# Side-chain changes in a minibinder for a bacterial prolyl isomerase

The starting design was a 66-residue minibinder set against a peptidyl-prolyl cis-trans isomerase from the candidate phyla of Bacteria. Every structure and outcome here was computed, and none was measured experimentally.

Target: MNELTGPFGEISQAELAKSNFATLITTEGDIKINLFNQTAPNTVANFVVLAKKDFYDGVLFHRVISDFMIQTGDPLSKDDDPTNDGTGGPGYIFDDEISEDSPKLIKGIVAMANSGMESDGKGTNGSQFFVVTKDAVPWLDGKHTPFGSVVAGLDVVEKIGQTKTIDPKGGNDRPINDIIIKDIIISES

Starting binder: REKRFVILTVTEDEVGEISLPLDRSKISELLKEKNGEDIDPANVLSLKKIEEDEDGNYDVTLLVED

In silico complex, binder last:
Amino acid sequence: MNELTGPFGEISQAELAKSNFATLITTEGDIKINLFNQTAPNTVANFVVLAKKDFYDGVLFHRVISDFMIQTGDPLSKDDDPTNDGTGGPGYIFDDEISEDSPKLIKGIVAMANSGMESDGKGTNGSQFFVVTKDAVPWLDGKHTPFGSVVAGLDVVEKIGQTKTIDPKGGNDRPINDIIIKDIIISES
Amino acid sequence: REKRFVILTVTEDEVGEISLPLDRSKISELLKEKNGEDIDPANVLSLKKIEEDEDGNYDVTLLVED
Repeated sequence: MNELTGPFGEISQAELAKSNFATLITTEGDIKINLFNQTAPNTVANFVVLAKKDFYDGVLFHRVISDFMIQTGDPLSKDDDPTNDGTGGPGYIFDDEISEDSPKLIKGIVAMANSGMESDGKGTNGSQFFVVTKDAVPWLDGKHTPFGSVVAGLDVVEKIGQTKTIDPKGGNDRPINDIIIKDIIISES
Repeated sequence: REKRFVILTVTEDEVGEISLPLDRSKISELLKEKNGEDIDPANVLSLKKIEEDEDGNYDVTLLVED
């Protein structure tokens, strides 16, 4: 087929095949991610389509837990209301892409956040994702689709992972100073 | 005065149930079951740390409010 189609819309197979890297331009520096467009094509397609629509521009790293992971991708984190952080998405959900070929969730792996499986067995992936900062998080293996790995800027990821967090009502681990995705650039190299 | 840290010792599968997303209801259940603590889910504020112990279980540090 010449197109991959999903709730995100559509993307050509040629464009998907050239979508090999994403560079997150953040207030803390750049993070470059190799995208697993072969093992997680729908997940990468979703991410690329959203990134090219500027969906992630202004989105915060809204949940940061030292020596575990950093989480972002919630469009509701852009507003001044931290009580709704972690509740938003792109207006649709889609299935996991996890197989024997999926890498384990180790430091630097980028994976989809979700709310587990729906009662009918459908996945709950939307727009939120996390980067693993612990050496490994085996309790999440098989539960979250890995779709990329950090290839440059792991020091930026570690810096974000060590930021101090506030204790807002509702118990979010939100950085005291906002850490923001300014732009995401999709590239072939 | 109202906020405190609590350590909850759980299995690997239980960490998988509670850590991402943060499952306040399940944490509240485990706190009652394992620690004898009655903490309303709304008062489970955050998960601050996950450390493997010597038995292959995990010590999860939670911020709670009484």

The binder's loop residue Leu20 sat in a largely hydrophobic pocket formed by target Phe68, Met69, Ala113, Phe130, Leu140 and His144. Binder Glu12, Val15, Ile50 and Tyr58 gathered around target Trp139, to which binder Ser19 made a hydrogen bond. Binder Lys3, Arg24, Ser46 and Lys48 made polar contacts with a target loop carrying Asp167 and Asp173.

Each mutant was made from, and compared with, the current lead, meaning the best binder design so far. Changes were carried forward only when they improved the prediction.

## 1. Positions 17 and 58

With isoleucine in place of Glu17 and leucine in place of Tyr58, the binder was predicted to bind far more weakly. Glu17, in the first helix, had only grazed target Lys143, while Tyr58, in the third strand, had rested against target Trp139. The mutant could not be placed reliably. Losing the aromatic contact may have mattered, but neither change was tested alone.

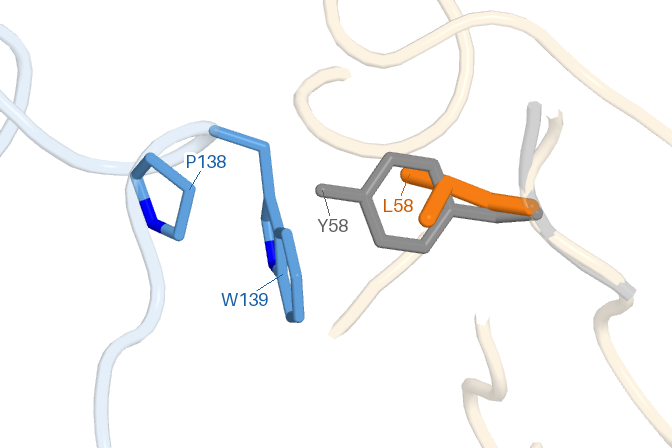
Leucine (orange) in place of Tyr58 (gray), overlaid on the starting pose, with target Pro138 and Trp139 (blue). These views use one predicted model apiece and draw its polar contacts as dashes; only those that persist from model to model count as bonds in the text.

## 2. Position 12

Isoleucine in place of Glu12 was expected to make a stronger binder, and this mutant became the current lead. Both side chains lay against target Pro138 and Trp139 from the first helix, but a hydrocarbon probably suited those rings better than a carboxylate did. Hydrogen bonds also appeared elsewhere, from binder Arg24 to the backbone of target Gly171, binder Asn43 to target Lys169, and binder Ser46 to target Asp167.

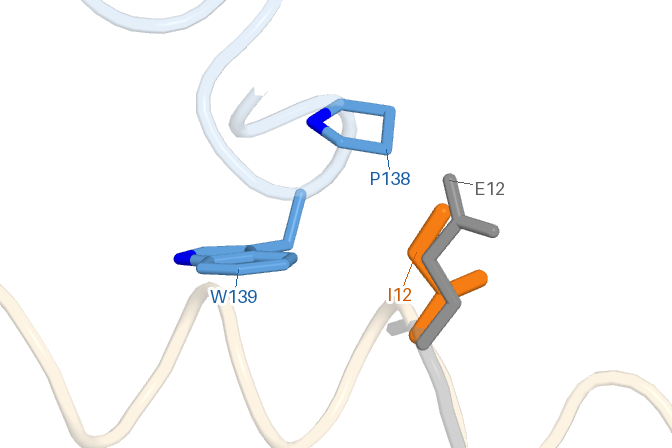
Isoleucine in place of Glu12, with target Pro138 and Trp139.

## 3. Positions 46 and 65

A mutant with aspartate in place of Ser46 and lysine in place of Glu65 was predicted to bind much more weakly. Ser46, in the second strand, had hydrogen-bonded to target Asp167. The aspartate instead met target Asn172 and bonded to the backbone of target Asp173, whose nearby negative charge may have repelled it. In the third strand, the lysine lost Glu65's faint contact with target Lys169. The hydrogen bonds from binder Arg24 and Asn43 also disappeared, and either change could have contributed.

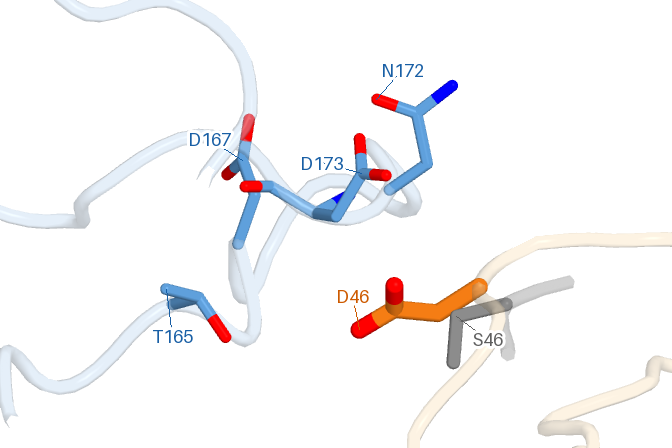
Aspartate in place of Ser46, with target Thr165, Asp167, Asn172 and Asp173.

## 4. Position 53

Asparagine in place of Asp53 left predicted binding about the same and was not kept. Neither residue made lasting contact with the target from this second-strand position, which probably explains why removing the charge mattered little.

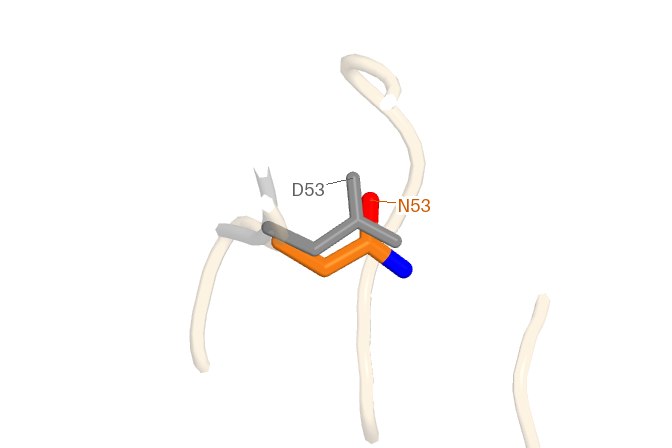
Asparagine in place of Asp53, with no target residue near enough to draw.

## 5. Position 15

Proline in place of Val15 was expected to give a far weaker binder. Valine had leaned on target Trp139, whereas the mutant had no dependable binding position. Proline lacks the backbone amide hydrogen used in helical bonding, so it may have distorted the first helix.

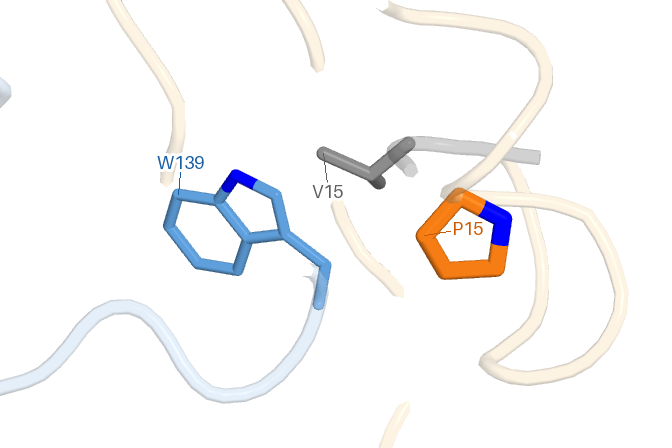
Proline in place of Val15, overlaid on the lead's pose, with target Trp139.

## 6. Position 22

With lysine in place of Leu22, predicted binding was much weaker. This loop leucine had only brushed target Arg63 and Asn172, and lysine still brushed Arg63. Elsewhere, target Asp167 lost its salt bridge to binder Lys48 and its contact with binder Leu63. A positive charge near the arginine may have shifted the binder, although such light local contacts explain little.

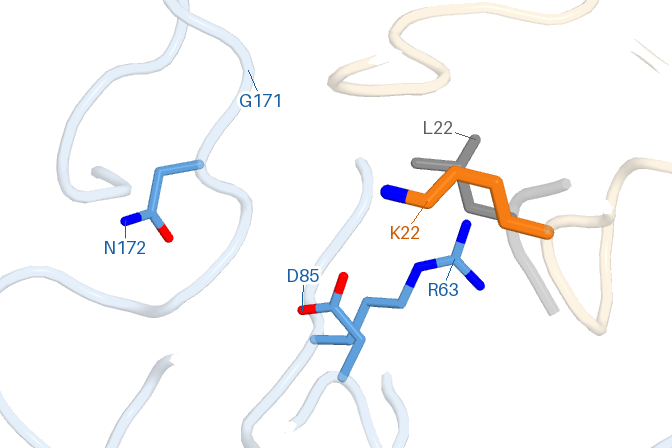
Lysine in place of Leu22, with target Arg63, Asp85, Gly171 and Asn172.

## 7. Positions 50 and 63

Methionine in place of Ile50, together with valine in place of Leu63, was predicted to weaken binding greatly. From the second strand, Ile50 had nestled against target Phe68 and Trp139 and made a backbone hydrogen bond to target Lys134. Leu63, in the third strand, had touched target Asp167. No convincing complex emerged, perhaps because flexible methionine fitted the rings poorly or shorter valine left a gap.

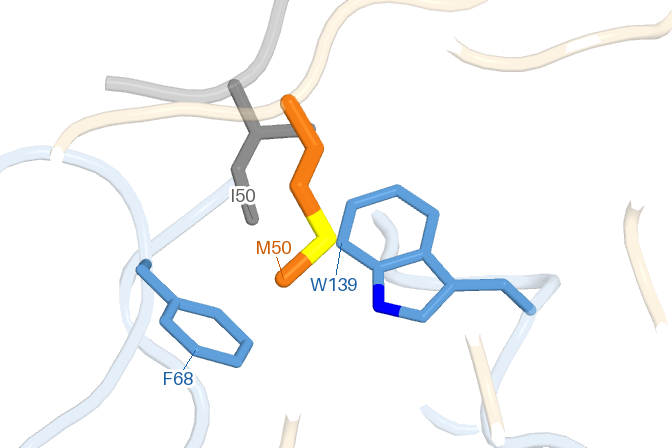
Methionine in place of Ile50, with target Phe68 and Trp139.

## 8. Positions 22 and 50

The mutant carrying tryptophan in place of Leu22 and phenylalanine in place of Ile50 was expected to be a much weaker binder. Leu22 had skimmed target Arg63 and Asn172, while Ile50 had fitted against target Phe68 and Trp139. Either large ring could have crowded the interface, but the mutant's placement was too uncertain to tell.

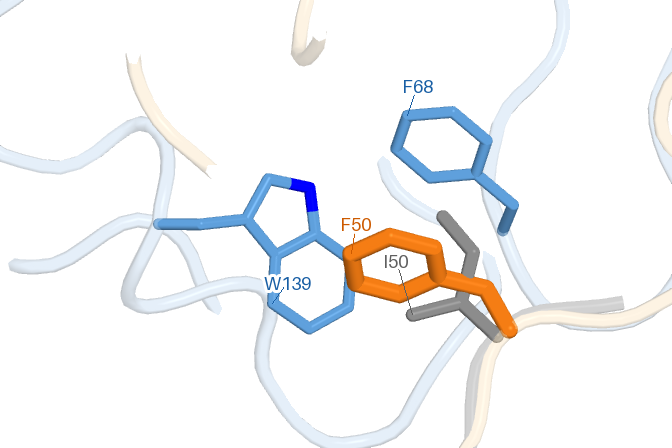
Phenylalanine in place of Ile50, overlaid on the lead's pose, with target Phe68 and Trp139.

## 9. Positions 50 and 58

With phenylalanine in place of Ile50 and arginine in place of Tyr58, the design was predicted to bind far more weakly. Both original residues had pressed against target Trp139, and the mutant found no reliable fit. Extra bulk, a new charge or both may have disrupted this hydrophobic cluster.

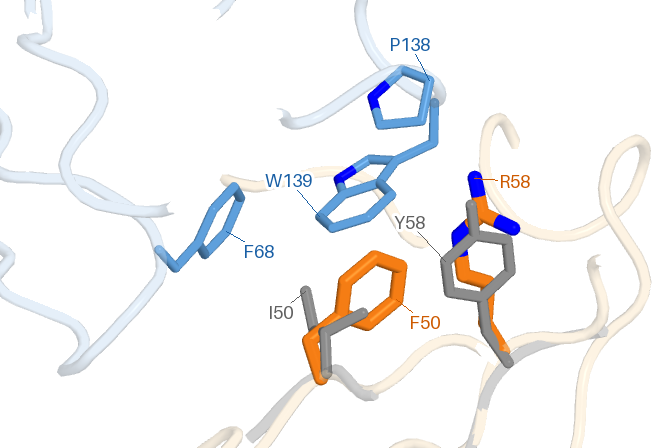
Phenylalanine in place of Ile50 and arginine in place of Tyr58, overlaid on the lead's pose, with target Phe68, Pro138 and Trp139.

## 10. Position 20

Threonine in place of Leu20 was expected to produce a far weaker binder. Leucine had reached from its loop to target Phe68, Met69, Ala113, Phe130 and Leu140, and without it the binder's position became uncertain. Threonine is shorter and carries a hydroxyl, so it probably could neither fill this pocket nor match its nonpolar lining.

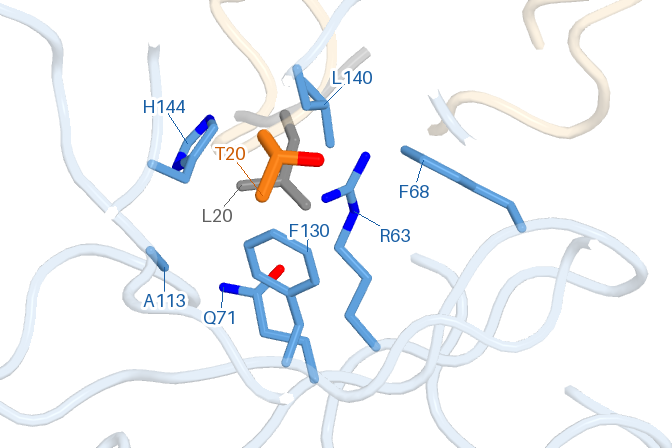
Threonine in place of Leu20, with target Arg63, Phe68, Gln71, Ala113, Phe130, Leu140 and His144.

## 11. Position 21

Given threonine in place of Pro21, the binder was predicted to bind much more weakly. Proline had made only glancing contact with target Arg63, Asn114 and Ser115, too little to explain why no well-defined complex remained. Its ring restricts the backbone and may have shaped the loop that presented binder Leu20.

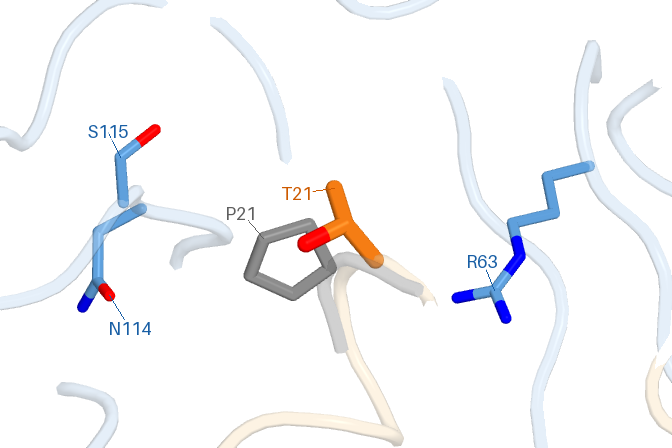
Threonine in place of Pro21, overlaid on the lead's pose, with target Arg63, Asn114 and Ser115.

## 12. Positions 13 and 15

With glutamate in place of Asp13 and alanine in place of Val15, the mutant was predicted to bind more tightly and became the current lead, retaining Ile12. In the first helix, Asp13 had scarcely reached target Lys143, whereas the longer glutamate formed a salt bridge with it. Alanine kept valine's contact with target Trp139 and, unlike proline, favors helices. Either change could have helped.

Elsewhere, binder Leu20 exchanged contact with target Phe68 for His144, and binder Pro21 settled against target Ser115. Binder Asn43 and Leu47 lost interactions with target Lys169 and Ile65, respectively, and binder Glu51 approached the like-charged target Asp67.

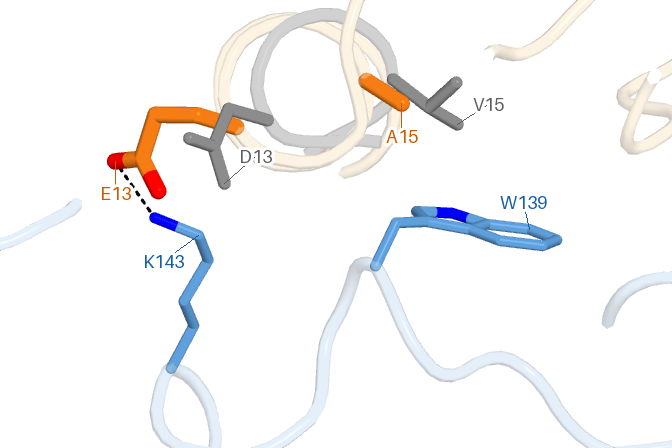
Glutamate in place of Asp13 and alanine in place of Val15, with target Trp139 and Lys143.

## 13. Positions 24 and 45

Tryptophan in place of Arg24, paired with isoleucine in place of Leu45, was expected to make a much weaker binder. Arg24, in the second helix, had hydrogen-bonded to the backbone of target Gly171, while Leu45, in the second strand, had grazed target Gly171 and Asn172. The mutant could not be positioned with confidence. Losing arginine's bond may have contributed, but the changes were not separated.

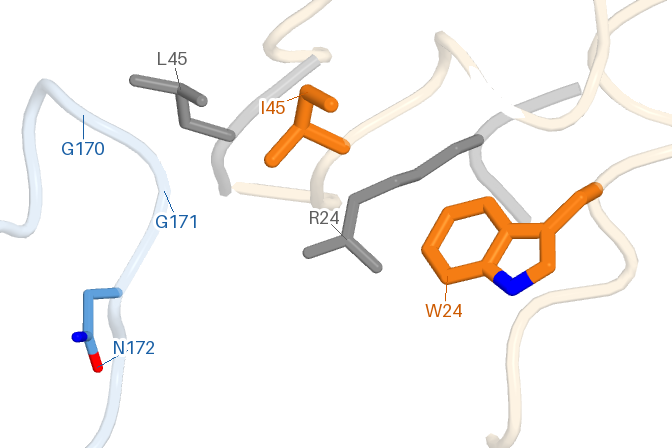
Tryptophan in place of Arg24 and isoleucine in place of Leu45, with target Gly170, Gly171 and Asn172.

## 14. Position 24

With glutamate in place of Arg24, the design was predicted to bind more weakly. The hydrogen bond to target Gly171 vanished, and glutamate found no steady partner. Arginine can donate a hydrogen bond to a backbone carbonyl and glutamate cannot, a plausible reason for the decline.

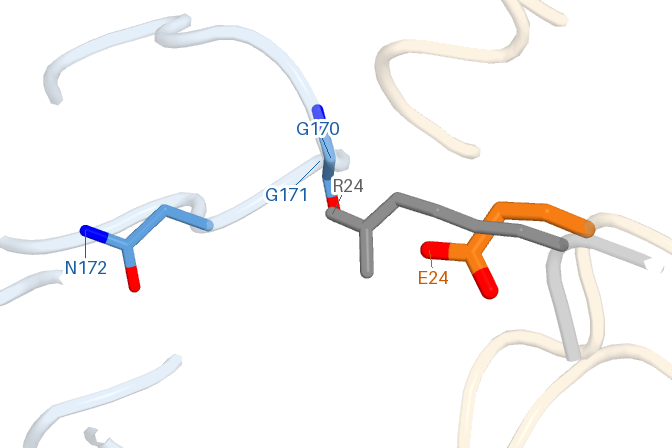
Glutamate in place of Arg24, with target Gly170, Gly171 and Asn172.

## 15. Positions 12 and 50

Valine in place of Ile12 and tryptophan in place of Ile50 together gave far weaker predicted binding. Ile12 had covered target Pro138 and Trp139, and Ile50 had met target Phe68 and Trp139. No trustworthy arrangement emerged. Valine may have covered too little surface, or tryptophan may have been too large.

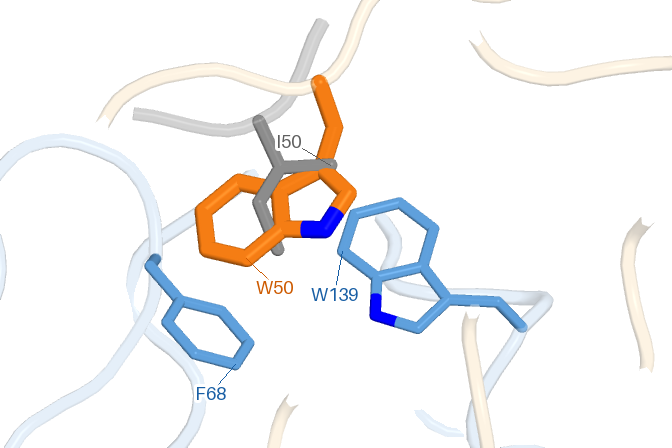
Tryptophan in place of Ile50, with target Phe68 and Trp139.

## 16. Positions 45 and 47

A mutant with methionine in place of Leu45 and phenylalanine in place of Leu47 was expected to be a far weaker binder. Both second-strand leucines had touched the target only lightly, as did methionine. Phenylalanine gained packing against target Ile65 and Phe68, and binder Ser46 gained a hydrogen bond to target Asp173. However, binder Ile50 lost target Phe68, and binder Lys48 lost its salt bridge to target Asp173. The new contacts may have displaced more valuable ones.

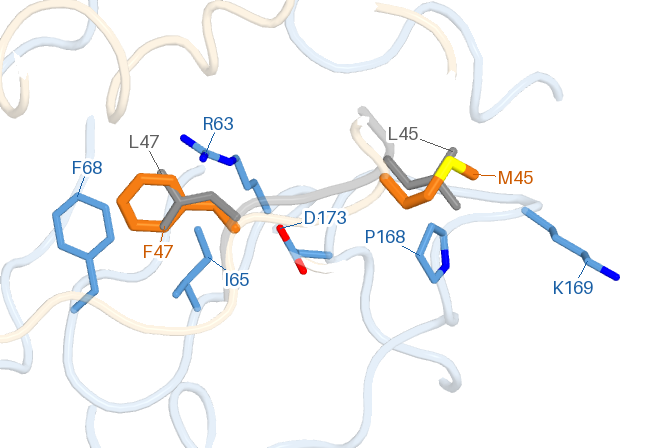
Methionine in place of Leu45 and phenylalanine in place of Leu47, with target Arg63, Ile65, Phe68, Pro168, Lys169 and Asp173.

## 17. Position 48

Phenylalanine in place of Lys48 was predicted to weaken binding greatly. From the second strand, lysine had formed salt bridges with target Asp167 and Asp173. The mutant had no settled placement, probably because an uncharged ring could not pair with these carboxylates.

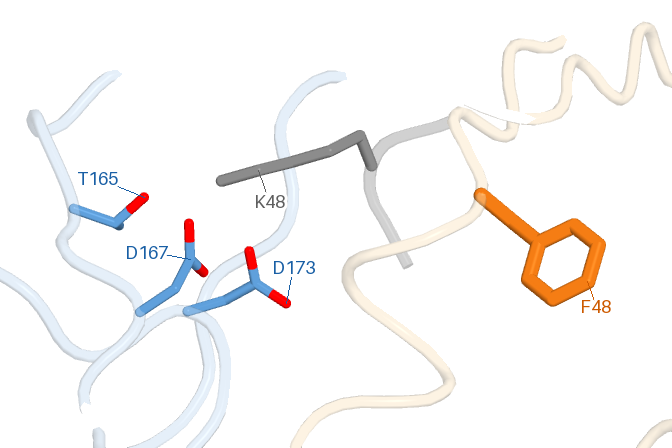
Phenylalanine in place of Lys48, overlaid on the lead's pose, with target Thr165, Asp167 and Asp173.

## The final design and the target's preferences

Mutant 12 was the best overall and was predicted to bind far more tightly than the starting design. It carried isoleucine in place of Glu12, glutamate in place of Asp13 and alanine in place of Val15.

Final binder: REKRFVILTVTIEEAGEISLPLDRSKISELLKEKNGEDIDPANVLSLKKIEEDEDGNYDVTLLVED

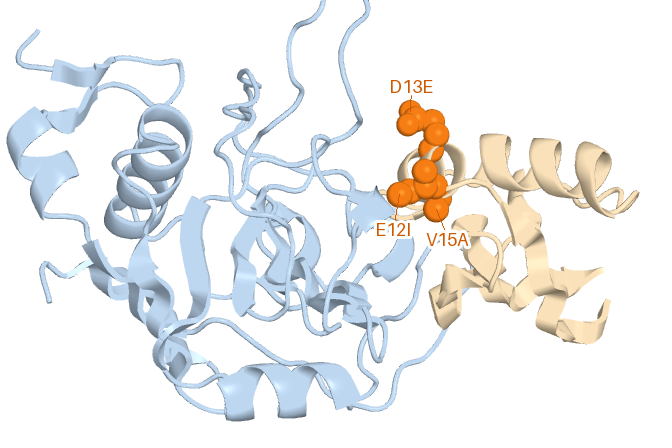
The final complex, with the target pale blue, the binder pale orange and the changed side chains as orange spheres.

The predictions favored a closely fitted hydrophobic center. Binder Leu20 filled the target's pocket, with Pro21 probably bracing its loop, while binder Ile12, Ala15, Ile50 and Tyr58 surrounded target Trp139. Around this center they favored complementary polar groups: binder Lys48 for target Asp167 and Asp173, binder Arg24 for the backbone of target Gly171, and possibly binder Glu13 for target Lys143.

On the binder, the predictions argued against a small polar residue at position 20, proline at 15, threonine at 21, lysine at 22, and removing the positive side chains at 24 or 48. Aspartate at 46, aromatic bulk at 47 and replacements for Ile50 or Tyr58 were also disfavored, although these were seen only in paired changes.